The target is an amidohydrolase-related domain-containing protein from Bacteria, and the binder is a 91-residue minibinder.

Target sequence: MIIDLHAHLGVDVVFDEEQSEEDLISFYDKYDVDGAVVQPYLPRIYMEDHMAIHDRIYELTKSTKKKFWGMASINPHFRPDDYDREAFRCIKELGFVGIKITPIGHATHPSSRDALHVWEVCRELKVPLMVHTGAGIPFSDPISVENALESFPDVPCILAHAGSEMHNQQAIYLARKFENVYLEPSWVGVIGVSNMVKQVGCDKIMFSSDNIYQIPVELAKYRSVITREEDLEKVLYKNTARVYQLDL

Starting binder sequence: HFRRFEVYFISDLMQFITQRLYKNGDDEEAEEMLELMLDFYRRFNNDDDDDLDEIFSENYRVVIEFLTDYLGLSPDEVIAIFERYSGRFFI

The predicted pose of the binder on its target:
């Protein structure tokens, strides 16, 4: 079984990326991926645009062709009451399994006050928080998450891209220091993935693509690096199902 | 003599090239680049077989040929890509 933790739907206004429902289903059929946790590509910064893409993801979760779960992505700088209304709607009414924040798209340091409100919402809703990490983008260094992690050891935190190749060691440091930190290392090179497996182990690493065209590349990396089938199953789906409490 | 950072850089660039080939619908070329990337990993993981400088130089040439011959990039565009990526070695 294979579950993609990091899939996007819609049109991203920051990076001009686009993926449709047909794109996701057809590529998952092509590469034998059984399901995905789907989050918005970044919409325009109006609440109604956030609600519209979340409603679109909800409709995708009804698919009988593949298993889809939703992840909410809401700009943390909306007023707290507006943020909470949409976050609670996504989790409690739409059945979404997690929340995402991203430094550049949300213009948010992951340990700032508006981000800490998101951490509090994740605690109350009992869902994991995914934080984009990488290089070359302000506030995206994995170490920027550390202050929030100290205050929220009970909220599972997924470091998206595991700091990318450049900041991967910061992600490894956090995963070793904090029990609640997990890594989805899409875009980390195959040698970096090998190093991560050695230093962190297979219990904290989660398969993801970020982009449908990256699916075969990511699958090949894990299959080449991880020789034990039990460990490969953890990375390909079991860790994600456990941490996100997915009904398989 | 470069080791870890330069090896990680080439591996990272090969995966990026592979993804872009898939995105362009060039699946056969993407599969070739993917296999080269995995072969590079396997040779790197087997430290005794080859000099890492030789392995790196061979794969570096493959990456340059891809950028110039398949993507049609000019020498200035290739230099810009490497200058952008080489800055990552200062971390």
């Amino acid at each position: 079984m294979i579950i993609d933790l990091h899939a996007h739907l819609g049109v991203d206004v920051v990076f001009d990326e686009e993926q449709s429902e047909e794109d996701l289903i057809s590529f998952y059929d092509k590469y034998d991926v059984d399901g995905a946790v789907v989050q918005p590509y970044l919409p325009r910064i109006y609440m109604e645009d956030h609600m519209a893409i979340h409603d679109r993801i909800y409709e995708l979760t009804k698919s009988t062709k593949k298993k889809f779960w939703g992840m909410a992505s809401i700009n943390p700088h909306f007023r707290p009451d507006d943020y909470d209304r949409e976050a609670f709607r996504c989790i409690k009414e739409l059945g979404f399994v997690g929340i995402k924040i991203t430094p550049i798209g949300h213009a948010t340091h992951p340990s700032s006050r508006d981000a800490l409100h998101v951490w509090e919402v994740c605690r109350e809703l009992k869902v994991p928080l995914m934080v984009h990490t990488g290089a070359g983008i302000p506030f995206s260094d994995p170490i920027s998450v550390e202050n929030a992690l100290e205050s929220f050891p009970d909220v599972p935190c997924i470091l998206a891209h595991a700091g990318s190749e450049m900041h991967n060691q910061q992600a490894i440091y956090l995963a070793r220091k904090f029990e609640n930190v997990y890594l989805e290392p899409s875009w980390v090179g195959v040698i970096g993935v090998s190093n991560m497996v050695k230093q962190v182990g297979c219990d904290k690493i989660m398969f993801s693509s970020d982009n449908i065209y990256q699916i075969p590349v990511e699958l090949a990396k894990y299959r080449s690096v991880i020789t034990r089938e039990e460990d490969l199953e953890k990375v390909l789906y079991k860790n994600t199902a456990r941490v996100y409490q997915l009904d398989l | 003599h470069f080791r870890r950072f330069e090896v990680y850089f080439i591996s990272d660039l090969m995966q990026f090239i592979t993804q872009r080939l898939y995105k362009n619908g060039d699946d056969e070329e993407a599969e070739e680049m993917l296999e080269l990337m995995l072969d590079f990993y396997r040779r790197f993981n087997n430290d005794d077989d080859d000099d890492l400088d030789e392995i790196f130089s061979e794969n570096y040439r493959v990456v340059i040929e891809f950028l110039t011959d398949y993507l049609g990039l000019s020498p200035d565009e290739v230099i810009a890509i490497f200058e952008r990526y080489s800055g990552r070695f200062f971390i």

Every structure and every effect described here is computed, not measured: each reported effect rests on how a structure prediction model scores the interface.

The first candidate carries V7F/Q15W/F16M/L38H, and its predicted affinity falls far below that of the starting design, which remains the best design so far. In that design, helix 1 of the binder places Gln15 against target Trp187, with side-chain hydrogen bonds to the Trp187 backbone and to target Gln214 and Lys221. Val7 and Phe16 only graze target Ile191 and Trp187, while Leu38 on helix 2 rests on target Ala220. The model cannot place the variant reliably, so there are no new contacts to read. A likely factor is that Trp15 cannot replace all of the hydrogen bonds of Gln15, but the four edits are not separated.

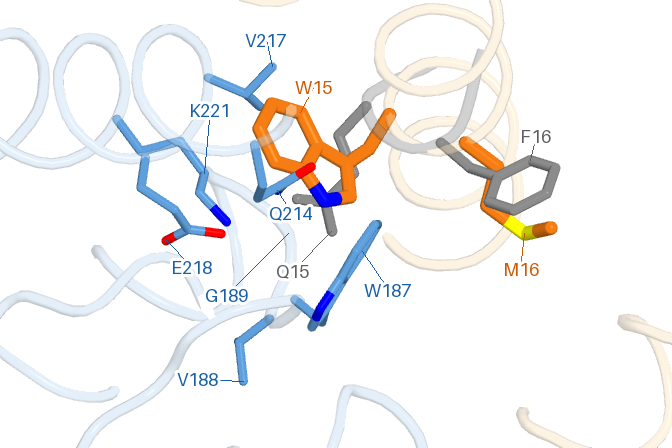
Close-up of Q15W and F16M, with the variant laid onto the earlier design's pose, near target Trp187, Gln214 and Lys221; the old side chains are gray, the new ones orange and the target's residues blue. These views use one predicted model apiece and draw its polar contacts as dashes; the description keeps to bonds found in a majority of the models.

The next candidate, T18F/Y41T/F44L/N45Y, is also built on the starting design, and it shows a large predicted loss. The starting design stays in place. Its Tyr41, on helix 2, lies against target Val190, Ile191, Ser194, Ser224 and Val225. Phe44 covers target Ile191, Thr18 on helix 1 touches target Val217, and Asn45 makes only slight contact with target Lys198. No dependable placement emerges for the variant. Thr41 is much smaller than tyrosine and has no aromatic ring, which may leave part of this surface uncovered, although any of the other three edits could contribute.

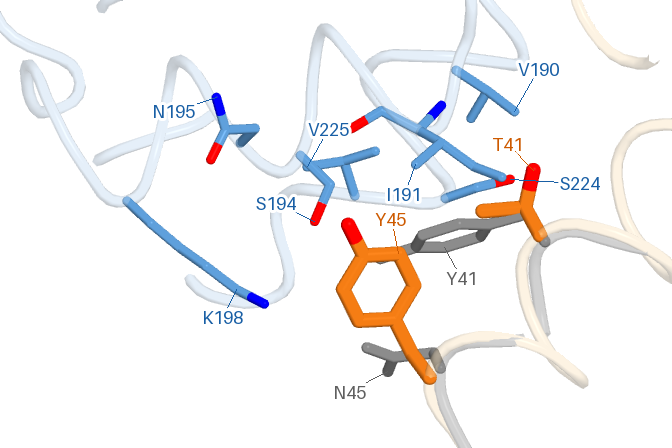
Close-up of Y41T and N45Y, with the variant laid onto the earlier design's pose, near target Val190, Ile191, Ser194, Lys198 and Val225.

Candidate Q15N/I81V is predicted to improve binding, and both edits are carried forward in a new best design. Asn15 keeps the hydrogen bonds to target Gln214 and Lys221 but gives up the contacts that Gln15 makes with Trp187. Residue 81, on helix 4, has no steady target contact before or after. Elsewhere on helix 1, Val7 now packs against target Ile191, Ser11 reaches target Gly189, and Asp12 hydrogen-bonds to the Gly189 backbone, while Tyr8 loses its contact with target Glu165. The shorter Asn15 may let helix 1 settle slightly differently, but the contacts do not prove this, and I81V is not tested alone.

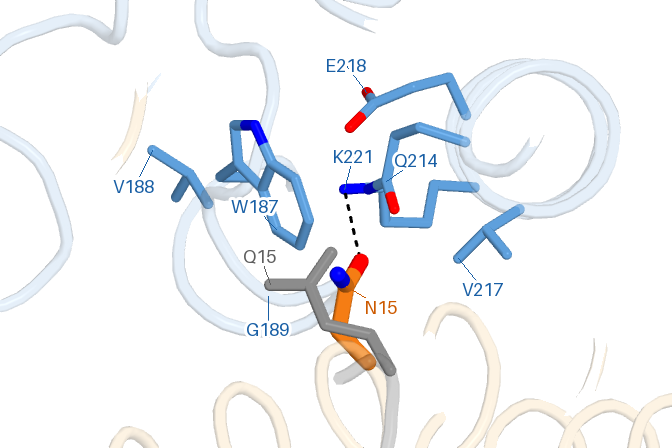
Close-up of Q15N near target Trp187, Gly189, Gln214 and Lys221.

With Q19L/L38R, computed binding goes down sharply, and the best design so far is retained. Gln19, on helix 1, sits among target Trp187, Tyr213 and Gln214 and hydrogen-bonds to target Asn211. Leu38 lies against target Ala220. The model gives no trustworthy arrangement for the variant. Leucine cannot make the hydrogen bond at position 19, and arginine brings charge to a nonpolar contact at position 38; either change, or both, could be responsible.

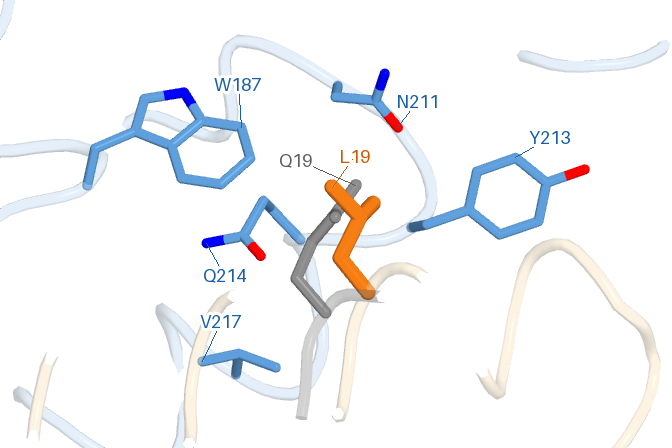
Close-up of Q19L near target Trp187, Asn211, Tyr213 and Gln214.

Candidate Y8L/D12N/F89I/I91K underperforms in silico by a plain margin, so none of its edits is kept. Before the change, Ile91, the binder's C-terminal residue, nestles among target His8, Phe15, Glu17 and Tyr41, and its backbone hydrogen-bonds to target His132 and Asp210. Lys91 gains a salt bridge with Glu17 but keeps only the Glu17 packing and the backbone bond to His132. Leu8 loses a hydrogen bond to target Asn195, Asn12 holds its contacts with Glu165 and Gly189, and Ile89 moves from target Phe15 to Trp187. One new charge pair may not repay the lost nonpolar packing, though the edits are not separated.

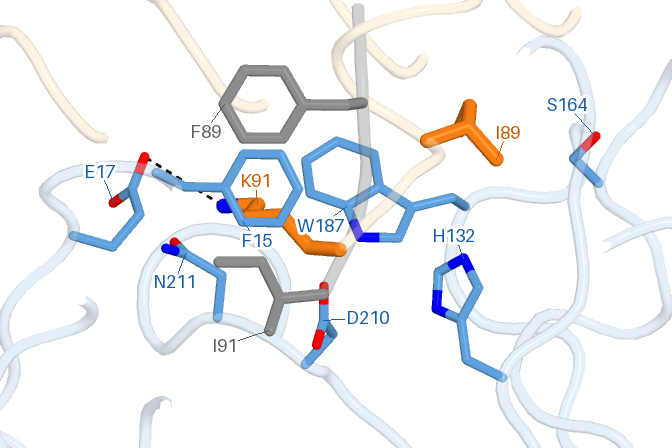
Close-up of I91K and F89I near target Phe15, Glu17, His132, Trp187 and Asp210.

N15M/L38F brings a large predicted loss, and the best design so far does not change. Asn15 had been hydrogen-bonding to target Gln214 and Lys221, and Leu38 had been resting on target Ala220. The variant has no clear predicted placement. Methionine is nonpolar and cannot keep up the hydrogen bonds of asparagine, which may matter here; the bulkier Phe38 is an equally open suspect.

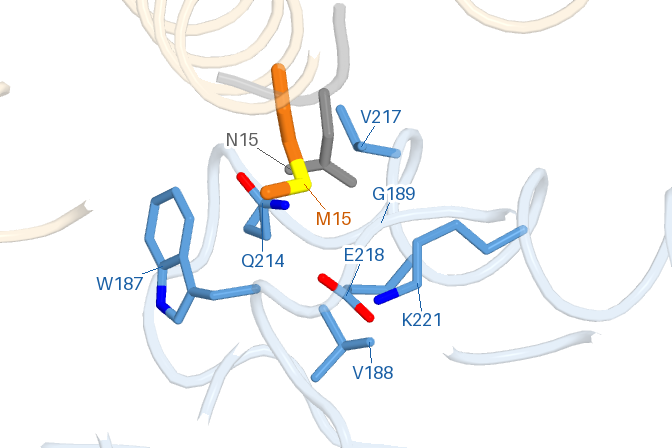
Close-up of N15M near target Trp187, Gln214, Val217 and Lys221.

The next candidate pairs L38F with F90P, and its predicted affinity decreases greatly; the earlier design is kept. Phe90 lies in the C-terminal loop, where its ring covers target His161 and Trp187. Leu38 again supplies the contact with target Ala220. The predicted complex is too uncertain to show what replaces either contact. Proline is smaller and lacks the aromatic ring of phenylalanine, so poorer cover of Trp187 is a reasonable inference, but L38F is present too.

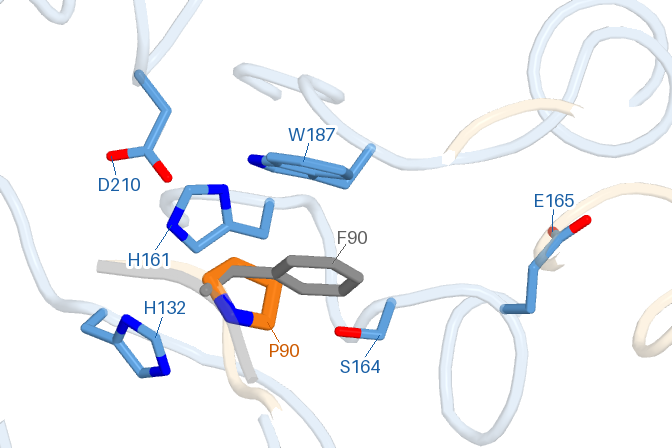
Close-up of F90P near target His132, His161, Ser164 and Trp187.

Y8R/S11N/N15R/L34V is predicted to impair binding severely, and the best design so far stands. Three of the edits fall on helix 1. There, Tyr8 packs on target Ile191 and Asn195 and hydrogen-bonds to Asn195, Ser11 touches target Gly189 and Ile191 and hydrogen-bonds to the Ile191 backbone, and Asn15 bonds to target Gln214 and Lys221. Leu34, on helix 2, covers target Val217 and Ala220. The variant cannot be positioned with confidence. Arg15 would bring a positive charge towards Lys221, a probable source of repulsion, but the result belongs to all four edits together.

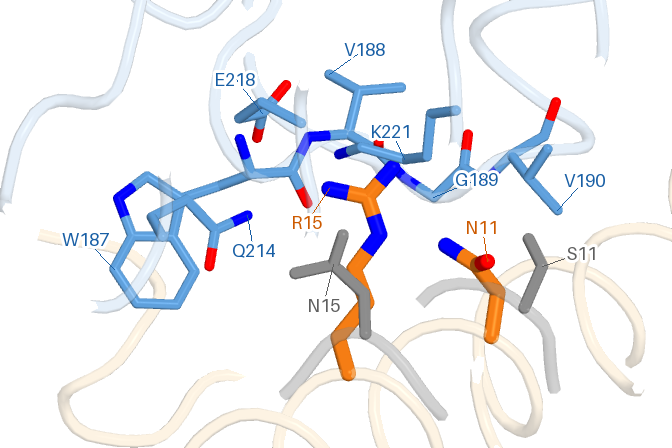
Close-up of N15R and S11N, with the variant laid onto the earlier design's pose, near target Gly189, Val190, Gln214 and Lys221.

Candidate Y85W/F90I gives a plain predicted loss, leaving the best design so far as it was. Ile90 gives up the contacts of Phe90 with target His161 and Trp187 and only skims target Phe15 and His132. Tyr85, on helix 4, starts with a marginal contact to target Glu165, and Trp85 has no steady one. Binder Arg88 also loses its salt bridge with Glu165, and Val7 comes away from Ile191, while Tyr8 gains contact with Glu165. Without an aromatic ring, Ile90 is probably a poorer partner for Trp187.

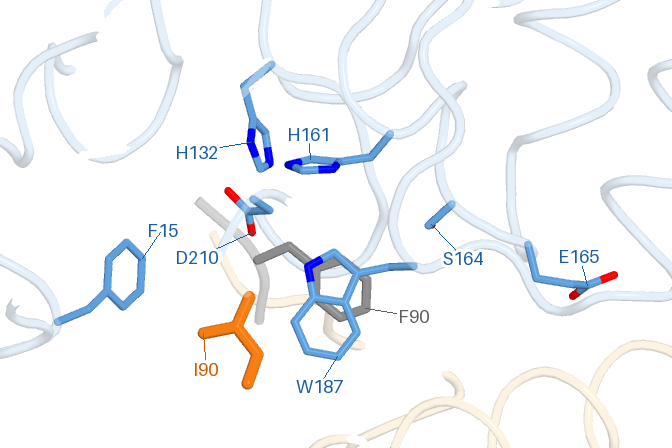
Close-up of F90I near target Phe15, His132, His161 and Trp187.

In Y85L/I91L, both new residues are leucines, and computed binding goes down plainly; neither edit is retained. Leu91 has no steady target contact, so the packing on His8, Phe15, Glu17 and Tyr41 disappears along with the backbone hydrogen bonds to His132 and Asp210. Leu85 also loses the slight touch on Glu165. Binder Leu34, Met37 and Phe89 each lose a contact, whereas Tyr8 and Asn15 each gain one. Leucine and isoleucine are alike in size and polarity, so simple chemistry does not explain why the C-terminal contacts vanish.

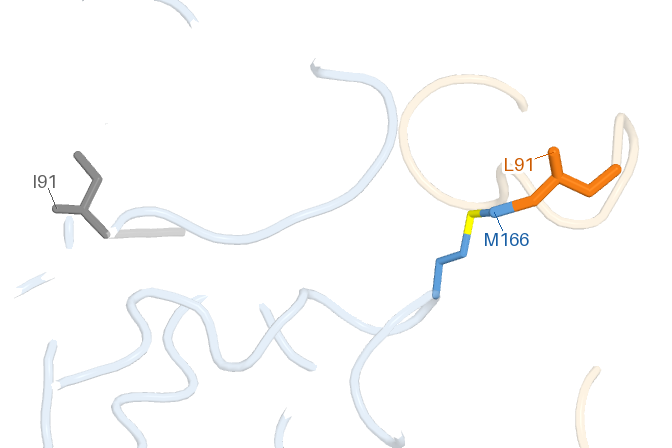
Close-up of I91L, with the old binder laid onto the new pose, near target Met166.

Y22L/Y41F falls far behind the best design so far in silico, and that design is kept. Tyr22, on helix 1, lies against target Tyr213, Pro216 and Val217, and Tyr41 covers target Val190, Ile191, Ser194, Ser224 and Val225. The variant's pose is not predicted clearly enough to show new contacts. Leu22 lacks an aromatic ring and Phe41 lacks a hydroxyl group, so either position may lose something useful, and the pair cannot be untangled.

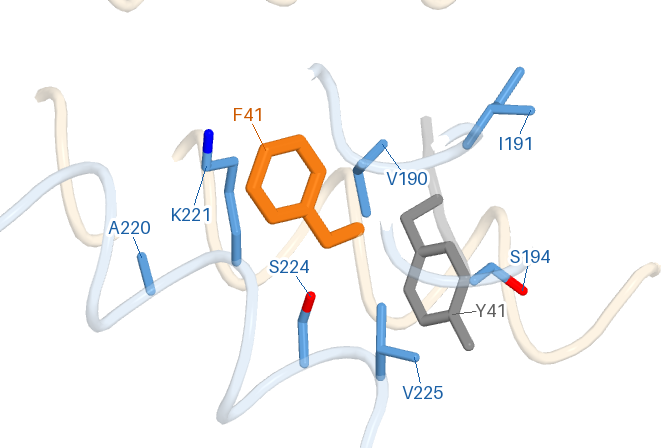
Close-up of Y41F near target Val190, Ile191, Ser194, Ser224 and Val225.

For Y22F/F44L the predicted loss is again large, and the running best is unaffected. This time the model does place the binder. Phe22 keeps target Pro216 and Val217 but loses Tyr213, and Leu44 no longer holds target Ile191. Val7 and Ser11 also lose their contacts with Ile191, and Ser11 leaves Gly189, while Tyr8 gains Glu165. Leucine is smaller than phenylalanine and not aromatic, which may weaken the cover over Ile191, but Y22F could share the effect.

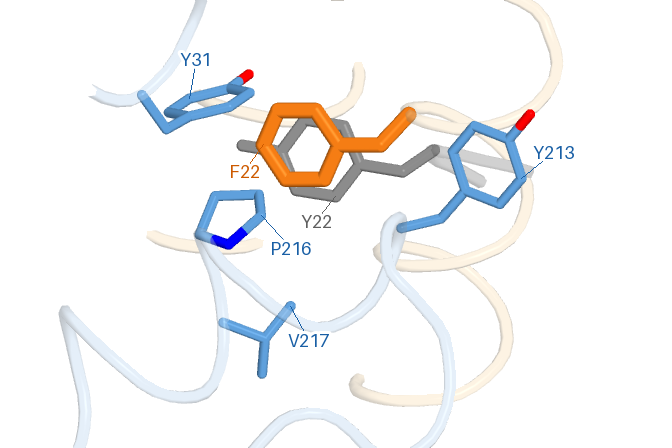
Close-up of Y22F near target Tyr31, Tyr213, Pro216 and Val217.

D27N/Y41G has lower predicted affinity than the best design so far, a plain loss rather than a large one, and is set aside. Asp27, at helix 2, forms a salt bridge with target Lys30; Asn27 has no charge and makes no steady contact. Gly41 has no side chain and retains only faint contact with Val190 and Ile191. On helix 1, Tyr8 shifts from Ile191 to Glu165 and Met166, and Ser11 exchanges Gly189 for a hydrogen bond to Glu165. Losing a charge pair and a large aromatic side chain together fits the decline, without showing which matters more.

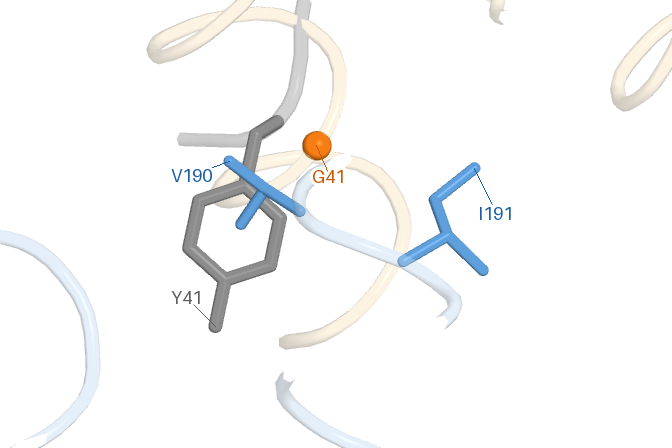
Close-up of Y41G, with the old binder laid onto the new pose, near target Val190 and Ile191.

Y8R/S11A/R20Q/F44Y outperforms the best design so far in silico, a plain gain, and all four edits are carried forward with Q15N/I81V. Arg8 forms a salt bridge with target Glu165, hydrogen-bonds to target Asn168 and still packs on Ile191. Ala11 keeps only its contact with Ile191, and Tyr44 covers Ile191 as Phe44 did. Gln20 loses a marginal contact with Trp187. Asp12 gives up its hydrogen bond to the Gly189 backbone, and Arg88 its salt bridge with Glu165. The opposite charges of Arg8 and Glu165 offer a plausible reason for the gain, though no edit is isolated.

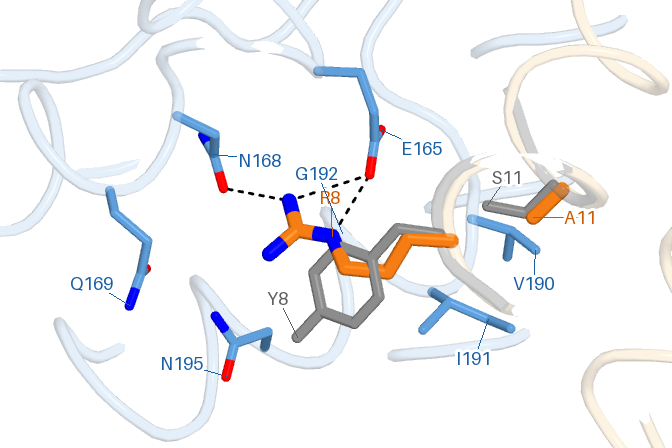
Close-up of Y8R and S11A near target Glu165, Asn168, Ile191 and Asn195.

Against this new best design, R8E/Q19W/D27E/L38K shows a plain predicted loss, and its edits are dropped. Glu8 replaces the salt bridge with a like charge near Glu165, although it packs on Ile191 and hydrogen-bonds to Asn195. The other three positions keep their listed partners: Trp19 holds Trp187, Tyr213, Gln214 and Asn211, Glu27 still pairs with Lys30, and Lys38 still lies on Ala220. Asp12 and Met37 even gain contacts, and Phe89 moves from Phe15 to Trp187. Repulsion between Glu8 and Glu165 is the most visible candidate cause, but not a proven one.

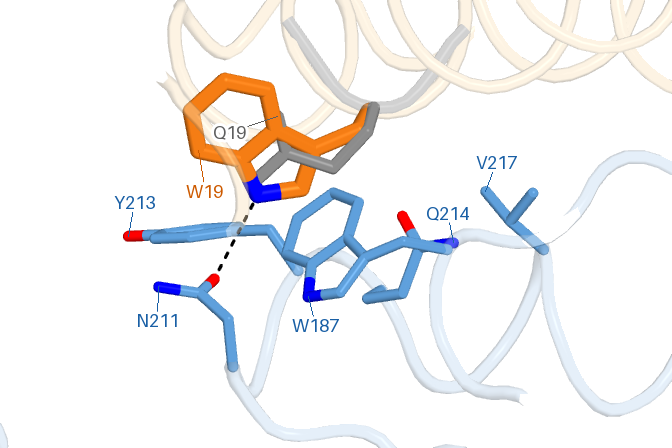
Close-up of Q19W near target Trp187, Asn211, Tyr213 and Gln214.

D12Q/I91M is predicted to bind much more weakly than the best design so far, which is retained. Position 12 looks better on paper: Gln12 removes a like charge near Glu165, packs on Glu165 and Gly189, and hydrogen-bonds to the Trp187 backbone. At the C-terminus, however, Ile91 had packed on His8, Phe15, Glu17 and Tyr41, with backbone hydrogen bonds to His132, His161 and Asp210, and Met91 keeps only faint contact with those last three. Phe90 also loses Ser164, while Phe5 gains Met166. The lost C-terminal packing probably outweighs the gains, but the contacts alone do not account for so large a drop.

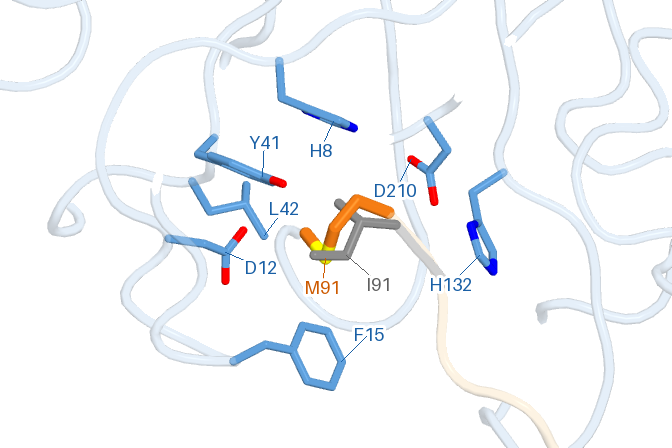
Close-up of I91M near target His8, Phe15, Tyr41, His132 and Asp210.

Candidate K23H/L38I/F40R/F89Y also suffers a large predicted loss and leaves the best design so far unchanged. Lys23, on helix 1, pairs with target Glu17 and packs on Tyr213. Phe40, on helix 2, covers Ile191, Leu38 rests on Ala220, and Phe89 in the C-terminal loop touches Phe15. The model finds no convincing placement for the variant. Arg40 sets a charge against nonpolar Ile191, an unfavorable exchange in general, but its share of the loss is unknown.

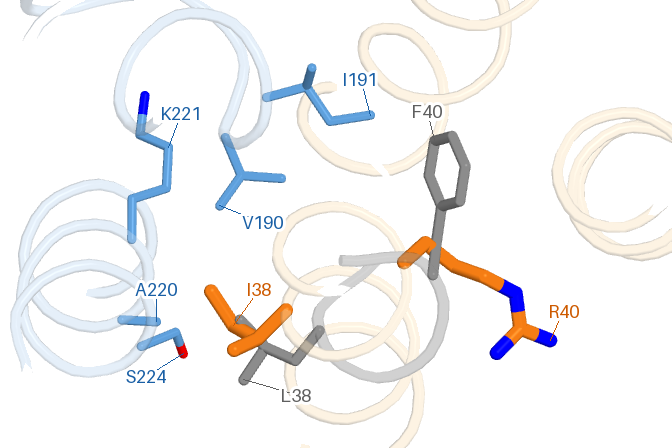
Close-up of L38I and F40R, with the variant laid onto the earlier design's pose, near target Val190, Ile191, Ala220 and Lys221.

R8Y/N15V/K23Y/Y44L sees its predicted affinity decrease by a large margin, and the best design so far is kept. The edits replace Arg8, with its salt bridge to Glu165; Asn15, with its hydrogen bonds to Gln214 and Lys221; Lys23, with its salt bridge to Glu17; and Tyr44, which covers Ile191. The predicted pose is too unsure to show what takes their place. Two positive charges that face acidic target residues are removed at once, which may be costly, although Val15 and Leu44 are changed as well.

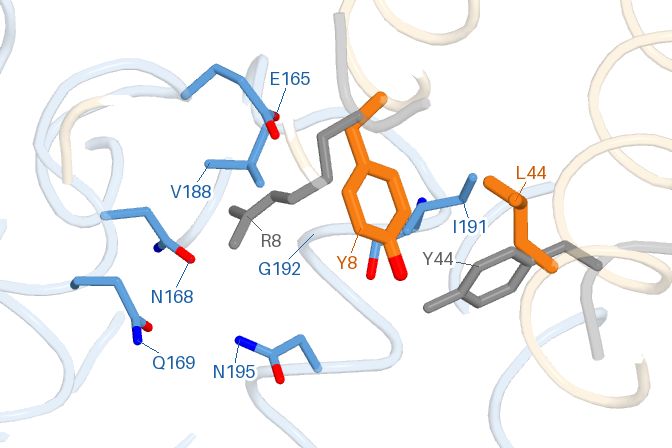
Close-up of R8Y and Y44L, with the variant laid onto the earlier design's pose, near target Glu165, Asn168, Ile191 and Asn195.

The overall best is therefore the design carrying Y8R/S11A/Q15N/R20Q/F44Y/I81V, with a large predicted gain over the starting design.

Best binder sequence: HFRRFEVRFIADLMNFITQQLYKNGDDEEAEEMLELMLDFYRRYNNDDDDDLDEIFSENYRVVIEFLTDYLGLSPDEVIAVFERYSGRFFI

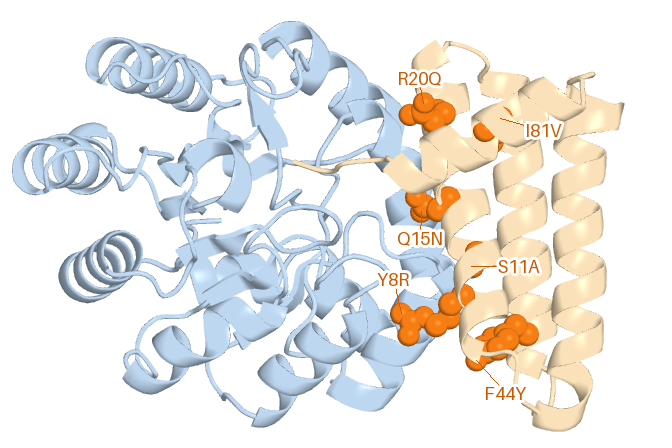
The whole final complex, with the target pale blue, the binder pale orange, and the side chains that differ from the start shown as orange spheres.

Taken together, the predictions favor a binder that meets this target with two helices and a C-terminal loop. On helix 1, position 8 suits a positive charge facing Glu165, although arginine there appears in both a losing and a winning combination; glutamate is best avoided. Position 15 favors a short polar side chain that reaches Gln214 and Lys221: asparagine is in the gain, while tryptophan, methionine, arginine and valine all appear in large losses. Gln19, Tyr22 and Lys23 are best left alone, with Lys23 answering Glu17.

On helix 2, Asp27 pairs with Lys30. Position 38 calls for leucine against Ala220, since every replacement tried, whether polar, charged, aromatic or isoleucine, sits in a losing combination. Tyr41 seems worth keeping whole, hydroxyl included, and an aromatic residue at 44 is preferred to leucine for covering Ile191. In the loop, Phe90 should stay aromatic near Trp187, and Ile91 should stay as it is, because lysine, leucine and methionine all lose most of its contacts.

What to avoid, then, is charge against the nonpolar patch around Ile191 and Ala220, like charge beside Glu165 or Lys221, and trimming of the large aromatic residues. Asp12 remains an open question: it sits near Glu165 with the same charge, yet both neutral replacements come in losing combinations. As no edit is tested alone, these are leanings of the model rather than settled rules.